# A minibinder against the archaeal protein Alba

The target is the DNA/RNA-binding protein Alba, from Archaea.

Target sequence: MTKETTENKTSKKSKTNENTIYVGNKPSMSYVLAVVTQFQSTGSDEVVIKARGRSISRAVDTAEIVRNRFIKDAEIKDIKIGTESITNEEGRSSNVSSIEIYLLIKKKSK

Starting binder: QYYPAFYEAKAYDDGEYLSLLEGKDGVILQVVKKNGEVITVLKFKKIGGRFVEVYNEELEKNPEKYKRLSNLFSKPMLDYFNNQ

Modelled complex:
């Protein structure tokens, strides 16, 4: 009869790093807590975990700990890898590997 | 190379954040409020080679939301630290 893809999807604020967790040198649990808290505090159904260089392994650890131990309904929606070029002010550039991991939890459907 | 902690432990409420203290003999999870007040949410101690959750009287004296936060993290964090 009807379908109600209403406007409860307020997607206008999701184009920035508001739901992005940047993984660095801290222990994985710190980032796990950040990811879990982001899901809880915003009610968002998606969190992006980003890392570069040596932190990539920790980003994968973070995503796996979240979905296997904390939010078992979470799914890895997409993984993007790439190379970022960083140029210093003297014109020297270096390349660093990067990863983006998209974690999704399924929202209750009607 | 120093990383500010506030980038990694955003609170679920605006202006509050989580702070995690890890040691070989204990783990403490705290909420830090805007005014700098600290509320302990979880405490683990290592007893007999294993982490166990220890009594945390602060939860009984504070709003229910902190108990819900404790319940959210208690078991999965305890399992994580005991299977490192």
């Amino acid at each position: 009869m009807t379908k109600e893809t209403t406007e409860n999807k307020t997607s206008k604020k999701s184009k920035t790093n508001e739901n992005t967790i940047y993984v660095g040198n801290k222990p994985s649990m710190s980032y796990v807590l950040a990811v879990v808290t982001q899901f809880q505090s915003t009610g968002s159904d998606e969190v992006v975990i980003k890392a570069r260089g040596r932190s990539i392994s920790r980003a994968v650890d973070t995503a796996e700990i979240v979905r296997n131990r904390f939010i078992k309904d979470a799914e890895i929606k997409d993984i993007k890898i790439g190379t970022e070029s960083i140029t210093n002010e003297e014109g020297r550039s270096s390349n660093v590997s990067s990863i983006e991991i998209y974690l999704l939890i399924k929202k209750k459907s009607k | 190379q120093y990383y500010p902690a506030f980038y990694e432990a955003k609170a679920y409420d605006d202006g509050e954040y989580l702070s995690l203290l890890e040691g070989k003999d204990g783990v403490i999870l705290q909420v830090v409020k805007k005014n700098g007040e600290v509320i302990t949410v979880l405490k683990f101690k290592k007893i007999g080679g294993r982490f166990v959750e220890v009594y945390n009287e602060e939860l009984e004296k504070n709003p229910e939301k902190y108990k819900r936060l404790s319940n959210l993290f208690s078991k999965p964090m305890l399992d994580y630290f005991n299977n490192q």

All structures and outcomes here are computed predictions, with no experiment to confirm them.

## The aromatic side of helix 2

The first step replaces F with R at binder position 73, where the ring lies against target L33, V36 and F70. The predicted verdict is a large loss against the template, meaning the best design so far, here the starting binder. The variant cannot be placed reliably on the target, probably because a charged side chain suits this hydrophobic patch poorly. F73 stays.

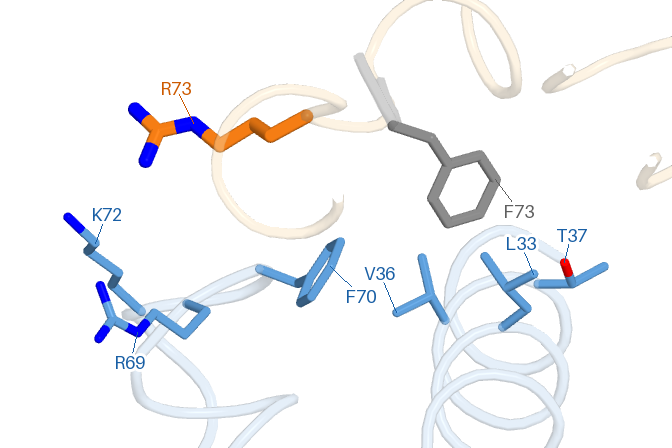
F to R at binder position 73, with the old side chain gray, the new one orange, and target L33, V36, T37, R69, F70 and K72 blue. These views use one predicted model apiece and draw its polar contacts as dashes; the discussion ignores those that don't recur across predictions.

Further along the helix comes F to D at position 81, whose ring rests on target M29. This variant is predicted to bind far worse than the template, and no dependable binding mode emerges. Aspartate is short, charged and a weak helix former, so it may cost both the methionine contact and some local structure. F81 stays.

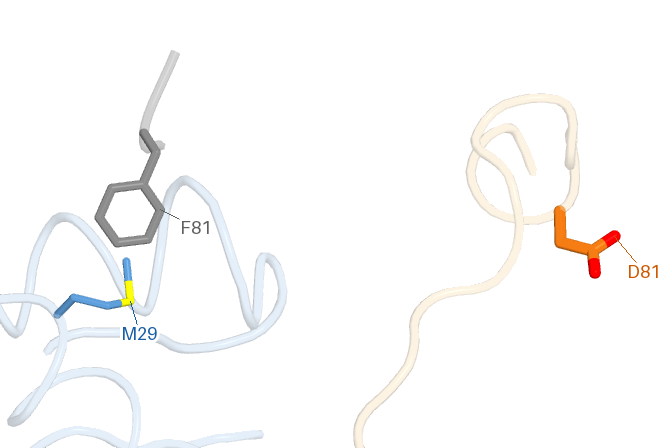
F to D at binder position 81 beside target M29, with the variant laid onto the earlier pose.

## Where sheet and helix meet the target

On strand 1, the next replacement is E to Q at position 8, which only grazes target K26. Given this change, the variant is expected to surpass the template in binding. Q8 grazes K26 just as lightly, so the contacts do not explain the gain. It is carried forward.

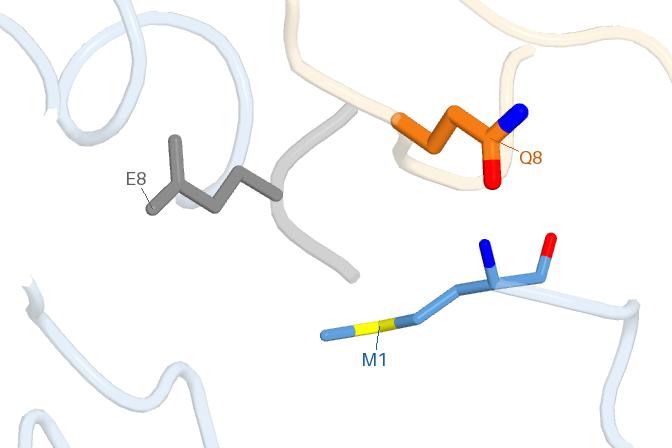
E to Q at binder position 8 with target M1, the old binder laid onto the new pose.

The next step makes L to K at positions 20, 29 and 72 together. Binder L20, on strand 2, lies against target M29 and L33; L29, on strand 3, brushes target L33; and L72, on helix 2, meets target V36 and Q40. The computed verdict is a loss, and the template stands. No reliable pose remains. Three new charges probably suit this largely nonpolar surface badly, though their effects cannot be separated.

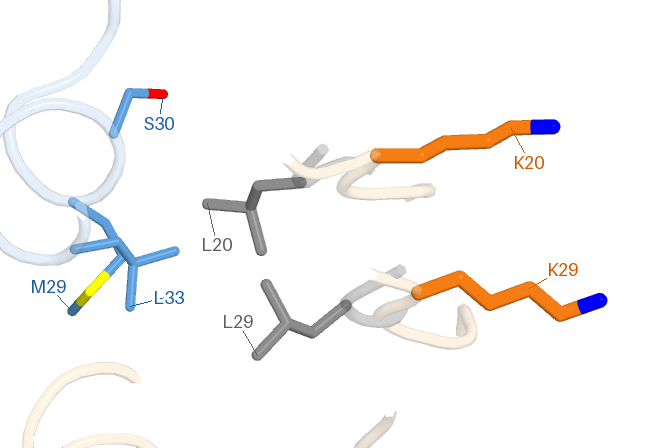
L to K at binder positions 20 and 29 near target M29, S30 and L33, with the variant laid onto the earlier pose.

Another step combines Y to E at position 2, L to E at 72 and Y to F at 80. Binder Y2, in a loop, has no steady contact, L72 meets target V36 and Q40, and Y80, on helix 2, lies against target M29, I65 and R69. The variant is predicted to bind worse and is set aside.

Binder E2 forms a salt bridge with target R54, E72 hydrogen-bonds to target Q40, and F80 keeps target M29 and I65 but loses R69. The pose shifts, bringing binder E22 onto target P27 and taking binder Y7 off target L33 and A34. The new polar contacts may not repay the lost packing.

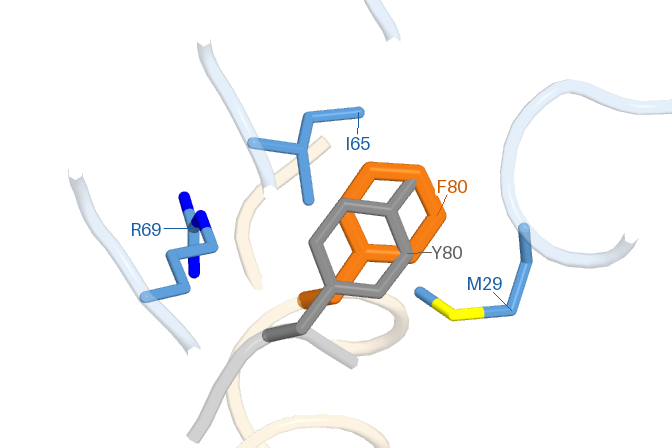
Y to F at binder position 80, with target M29, I65 and R69.

Next is L to E at position 20 alone, where the leucine covers target M29 and L33. Its binding is expected to fall far short of the template's. The binder finds no convincing placement, most likely because burying a carboxylate against these side chains strips its water without offering a partner. L20 stays.

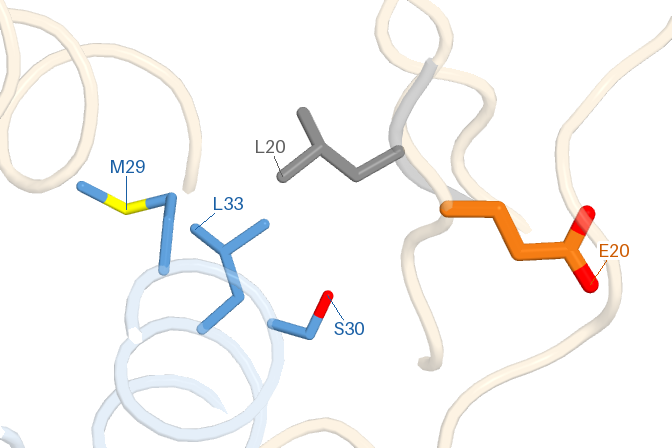
L to E at binder position 20 near target M29, S30 and L33, with the variant laid onto the earlier pose.

## Helix 2 and the outlying loops

Within helix 2, P to G at position 76 replaces a proline resting on target F70. The predicted verdict is a gain, and G76 enters the template. Glycine only skims target R69 and F70, so added packing at this position is not the reason. Removing proline restores a backbone NH and may let the helix settle more comfortably.

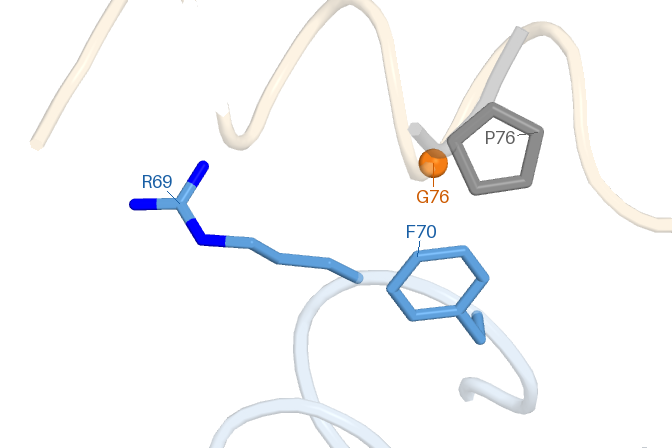
P to G at binder position 76, with target R69 and F70.

G to M at position 23 alters a loop residue with no lasting target contact. The variant is predicted to bind far worse, so G23 stays. There is no trustworthy pose, and no direct contact accounts for that. The loop may need backbone angles or tight spacing that glycine allows and methionine does not.

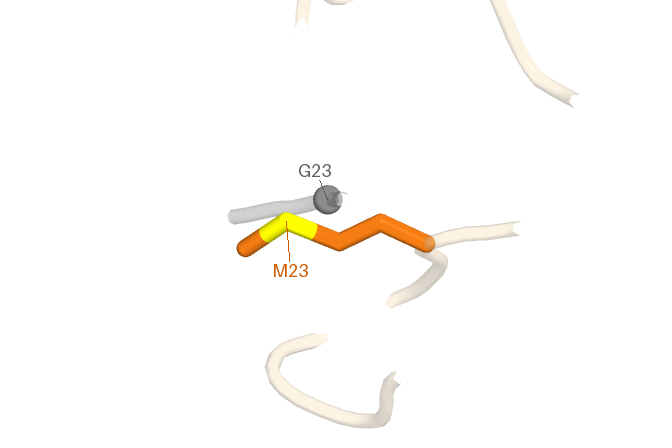
G to M at binder position 23, with the variant laid onto the earlier pose and no target residue close enough to draw.

The next step joins A to K at position 5, on strand 1, K to P at 34, in a loop, and L to V at 72. Of these, only L72 has steady contacts, with target V36 and Q40. The variant is expected to bind better than the template, and all three replacements go forward.

Binder V72 keeps target Q40, while binder K5 and P34 make no steady contact. The pose shifts: binder Y7 leaves target A34 and gains P27 and M29, and binder A9 gains target L33. This reseating of strand 1 plausibly helps, but no single replacement can be credited.

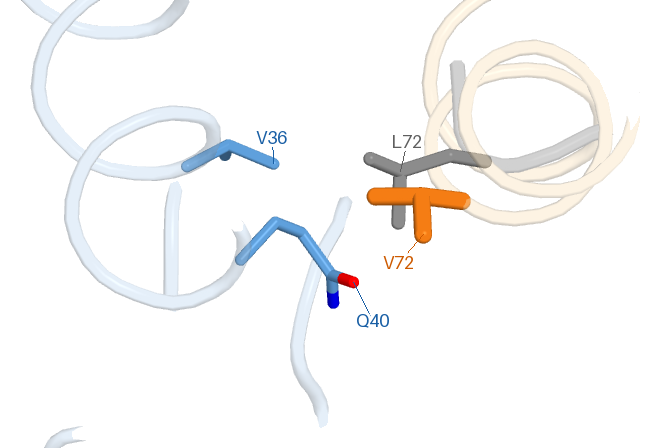
L to V at binder position 72, with target V36 and Q40.

## The face of the sheet

Y to I at position 7 replaces the ring now lying on target P27 and M29. The computed verdict is a large loss, and Y7 stays. Isoleucine merely brushes target K26, and binder L20 also loses target M29. The shorter, branched side chain probably lacks the reach and flat surface that hold this edge of the sheet in place.

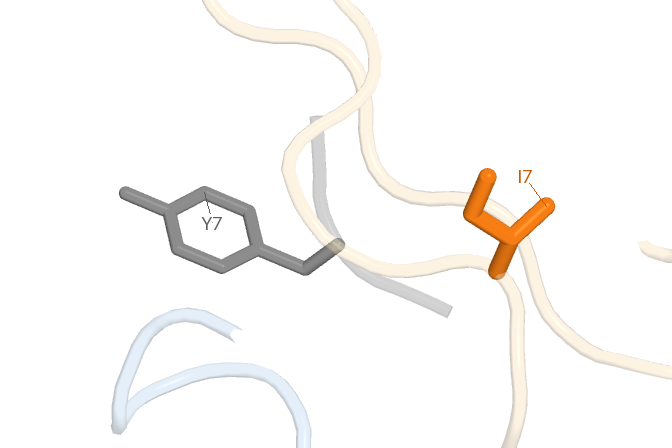
Y to I at binder position 7, with the old binder laid onto the new pose and no target residue close enough to draw.

Across the sheet, one step makes A to L at position 9, L to A at 20 and L to Y at 29. Binder A9 sits against target L33 and A34, L20 covers target M29 and L33, and L29 grazes target L33. The variant is predicted to bind far worse and is dropped. It has no reliable placement. No charge is added, so the likely trouble is shape, with bulk added at two sites and removed at another.

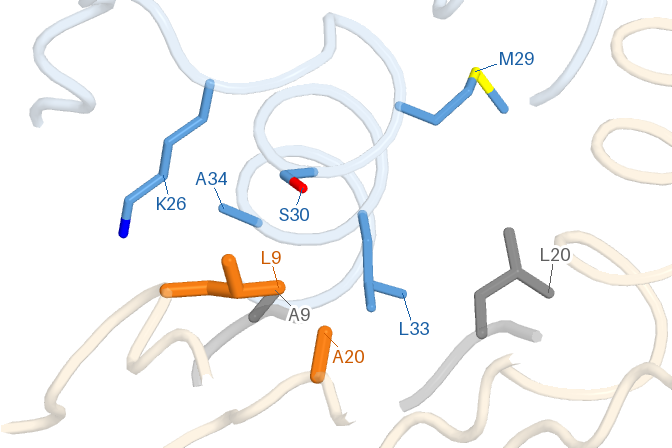
A to L at binder position 9 and L to A at 20, with target K26, M29, S30, L33 and A34.

On strand 2, L to A at position 18 shortens a residue that just reaches target T37. Given this replacement, binding is expected to fall short of the template's. Binder A18 now meets target L33 and V72 gains target V36, but L20 loses target L33 and Y80 loses target I65. The leucine may help position its neighbours, and it stays.

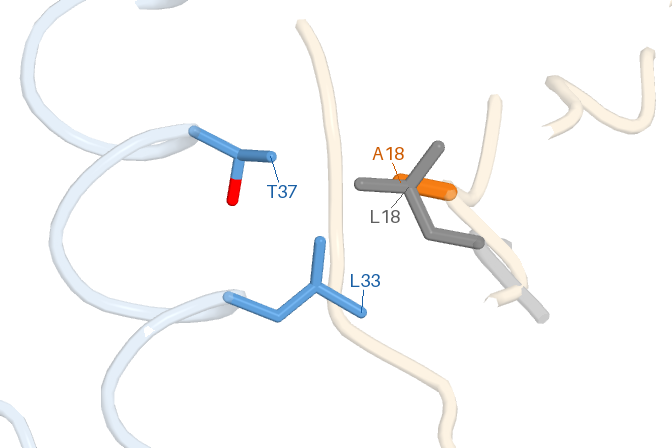
L to A at binder position 18, with target L33 and T37.

## The loop after strand 1 and the surrounding framework

Y to K at position 12 changes a loop residue lying against target S41. The predicted verdict is a gain, and K12 joins the template. Lysine keeps the S41 contact. Elsewhere, binder Q8 gains a backbone hydrogen bond to target S30 and binder D79 a salt bridge with target K72, while binder L20 loses target L33. The benefit may come indirectly, through those polar contacts.

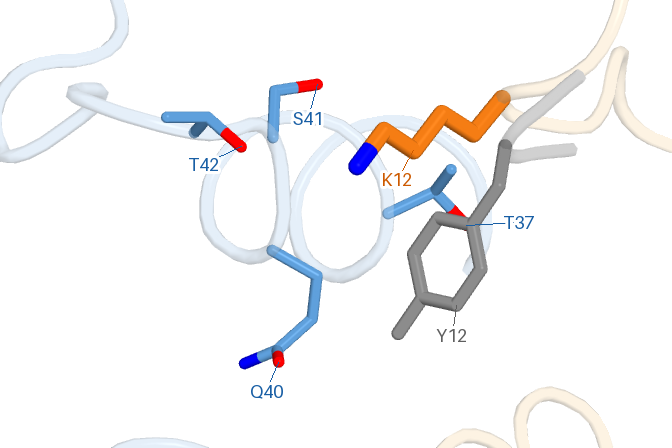
Y to K at binder position 12, with target T37, Q40, S41 and T42.

Next door, A to L at position 11 enlarges a residue that scarcely reaches target T37. The variant is predicted to bind about as well as the template, which keeps A11. Leucine does settle against T37, but extra contact with this small polar residue apparently adds little.

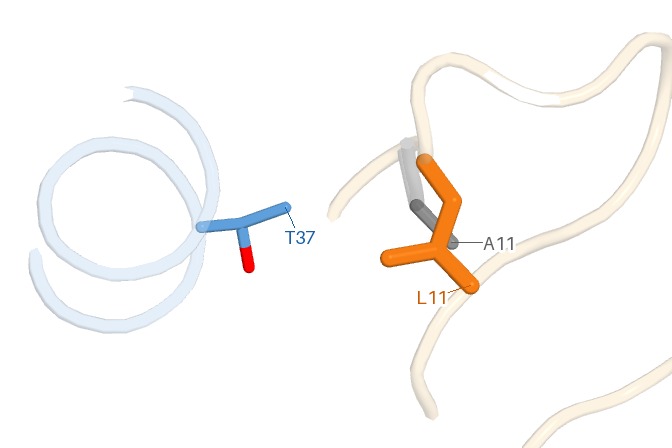
A to L at binder position 11, with target T37.

On strand 4, V to I at position 41 changes a binder residue with no steady target contact. The variant is expected to roughly equal the template in binding, and V41 stays. Isoleucine makes no steady contact either, as seems reasonable for a conservative change outside the interface.

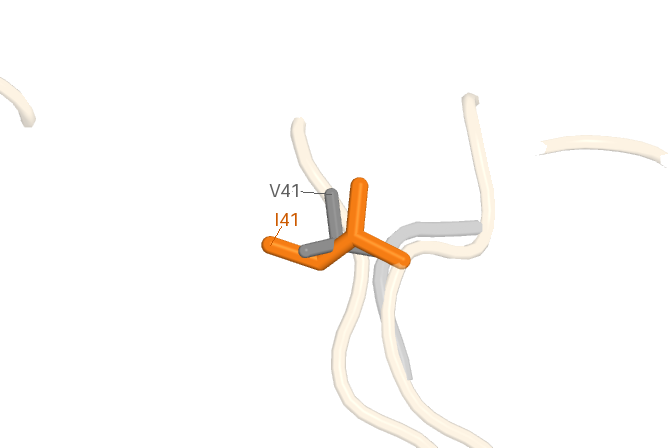
V to I at binder position 41, with no target residue close enough to draw.

Another step combines Y to M at position 7, K back to Y at 12 and F to Y at 73. Binder Y7 lies on target P27 and M29, K12 on target S41, and F73 on target L33, V36 and F70. The computed verdict is a large loss, and the template stands.

Binder M7 holds no steady contact, Y12 keeps target S41, and Y73 keeps target L33 and V36 but trades F70 for a hydrogen bond to target T37. Lost ring packing at two sites is a likely cause, along with undoing K12, though the shares are unknown.

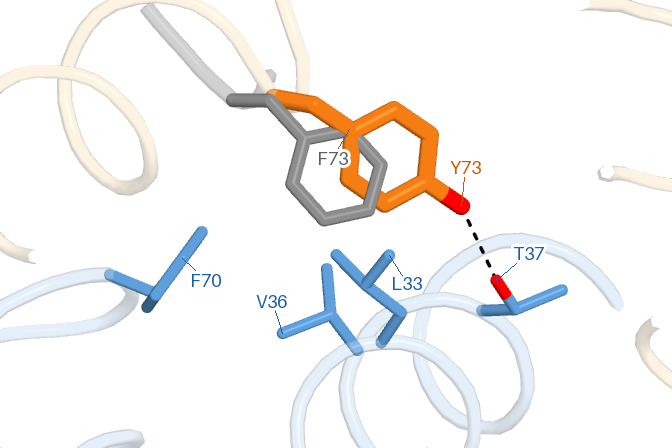
F to Y at binder position 73, with target L33, V36, T37 and F70.

## The interface as a whole

The best design, predicted to bind far better than the start, carries A to K at position 5, E to Q at 8, Y to K at 12, K to P at 34, L to V at 72 and P to G at 76.

Final binder: QYYPKFYQAKAKDDGEYLSLLEGKDGVILQVVKPNGEVITVLKFKKIGGRFVEVYNEELEKNPEKYKRLSNVFSKGMLDYFNNQ

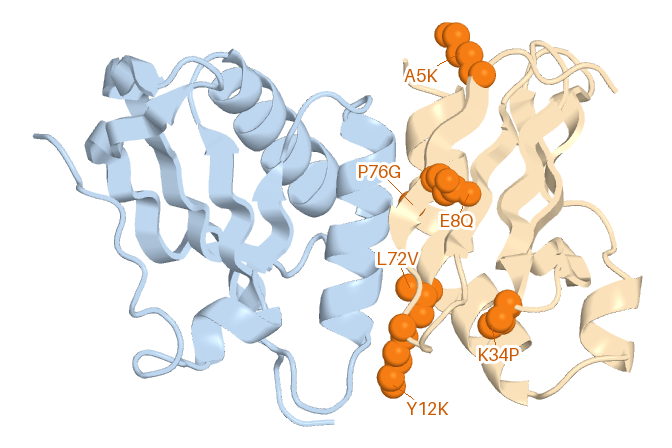
The final complex, with the target pale blue, the binder pale orange and side chains that differ from the start as orange spheres.

The predictions favor a well-fitted nonpolar surface over Alba's helices. On the binder's sheet, that means tyrosine at 7 against target P27 and M29, and leucine at 20 against M29. Alanine at 9 fits target L33 and A34, though it is never varied alone. On helix 2, phenylalanine at 73 covers target L33, V36 and F70, supported by M77 on target F70 and Y80 on target M29, I65 and F70.

Around this centre, the favored design places binder Q8 at target S30, K12 at target S41, V72 at target Q40, and an acidic D79 against target R69 and K72. The predictions also favor glycine over proline at binder position 76, and keeping L18, G23 and F81, although none is a main contact in the final complex. They disfavor charges on the hydrophobic patch, redistributing bulk across the sheet, and giving up aromatic packing for an extra polar contact.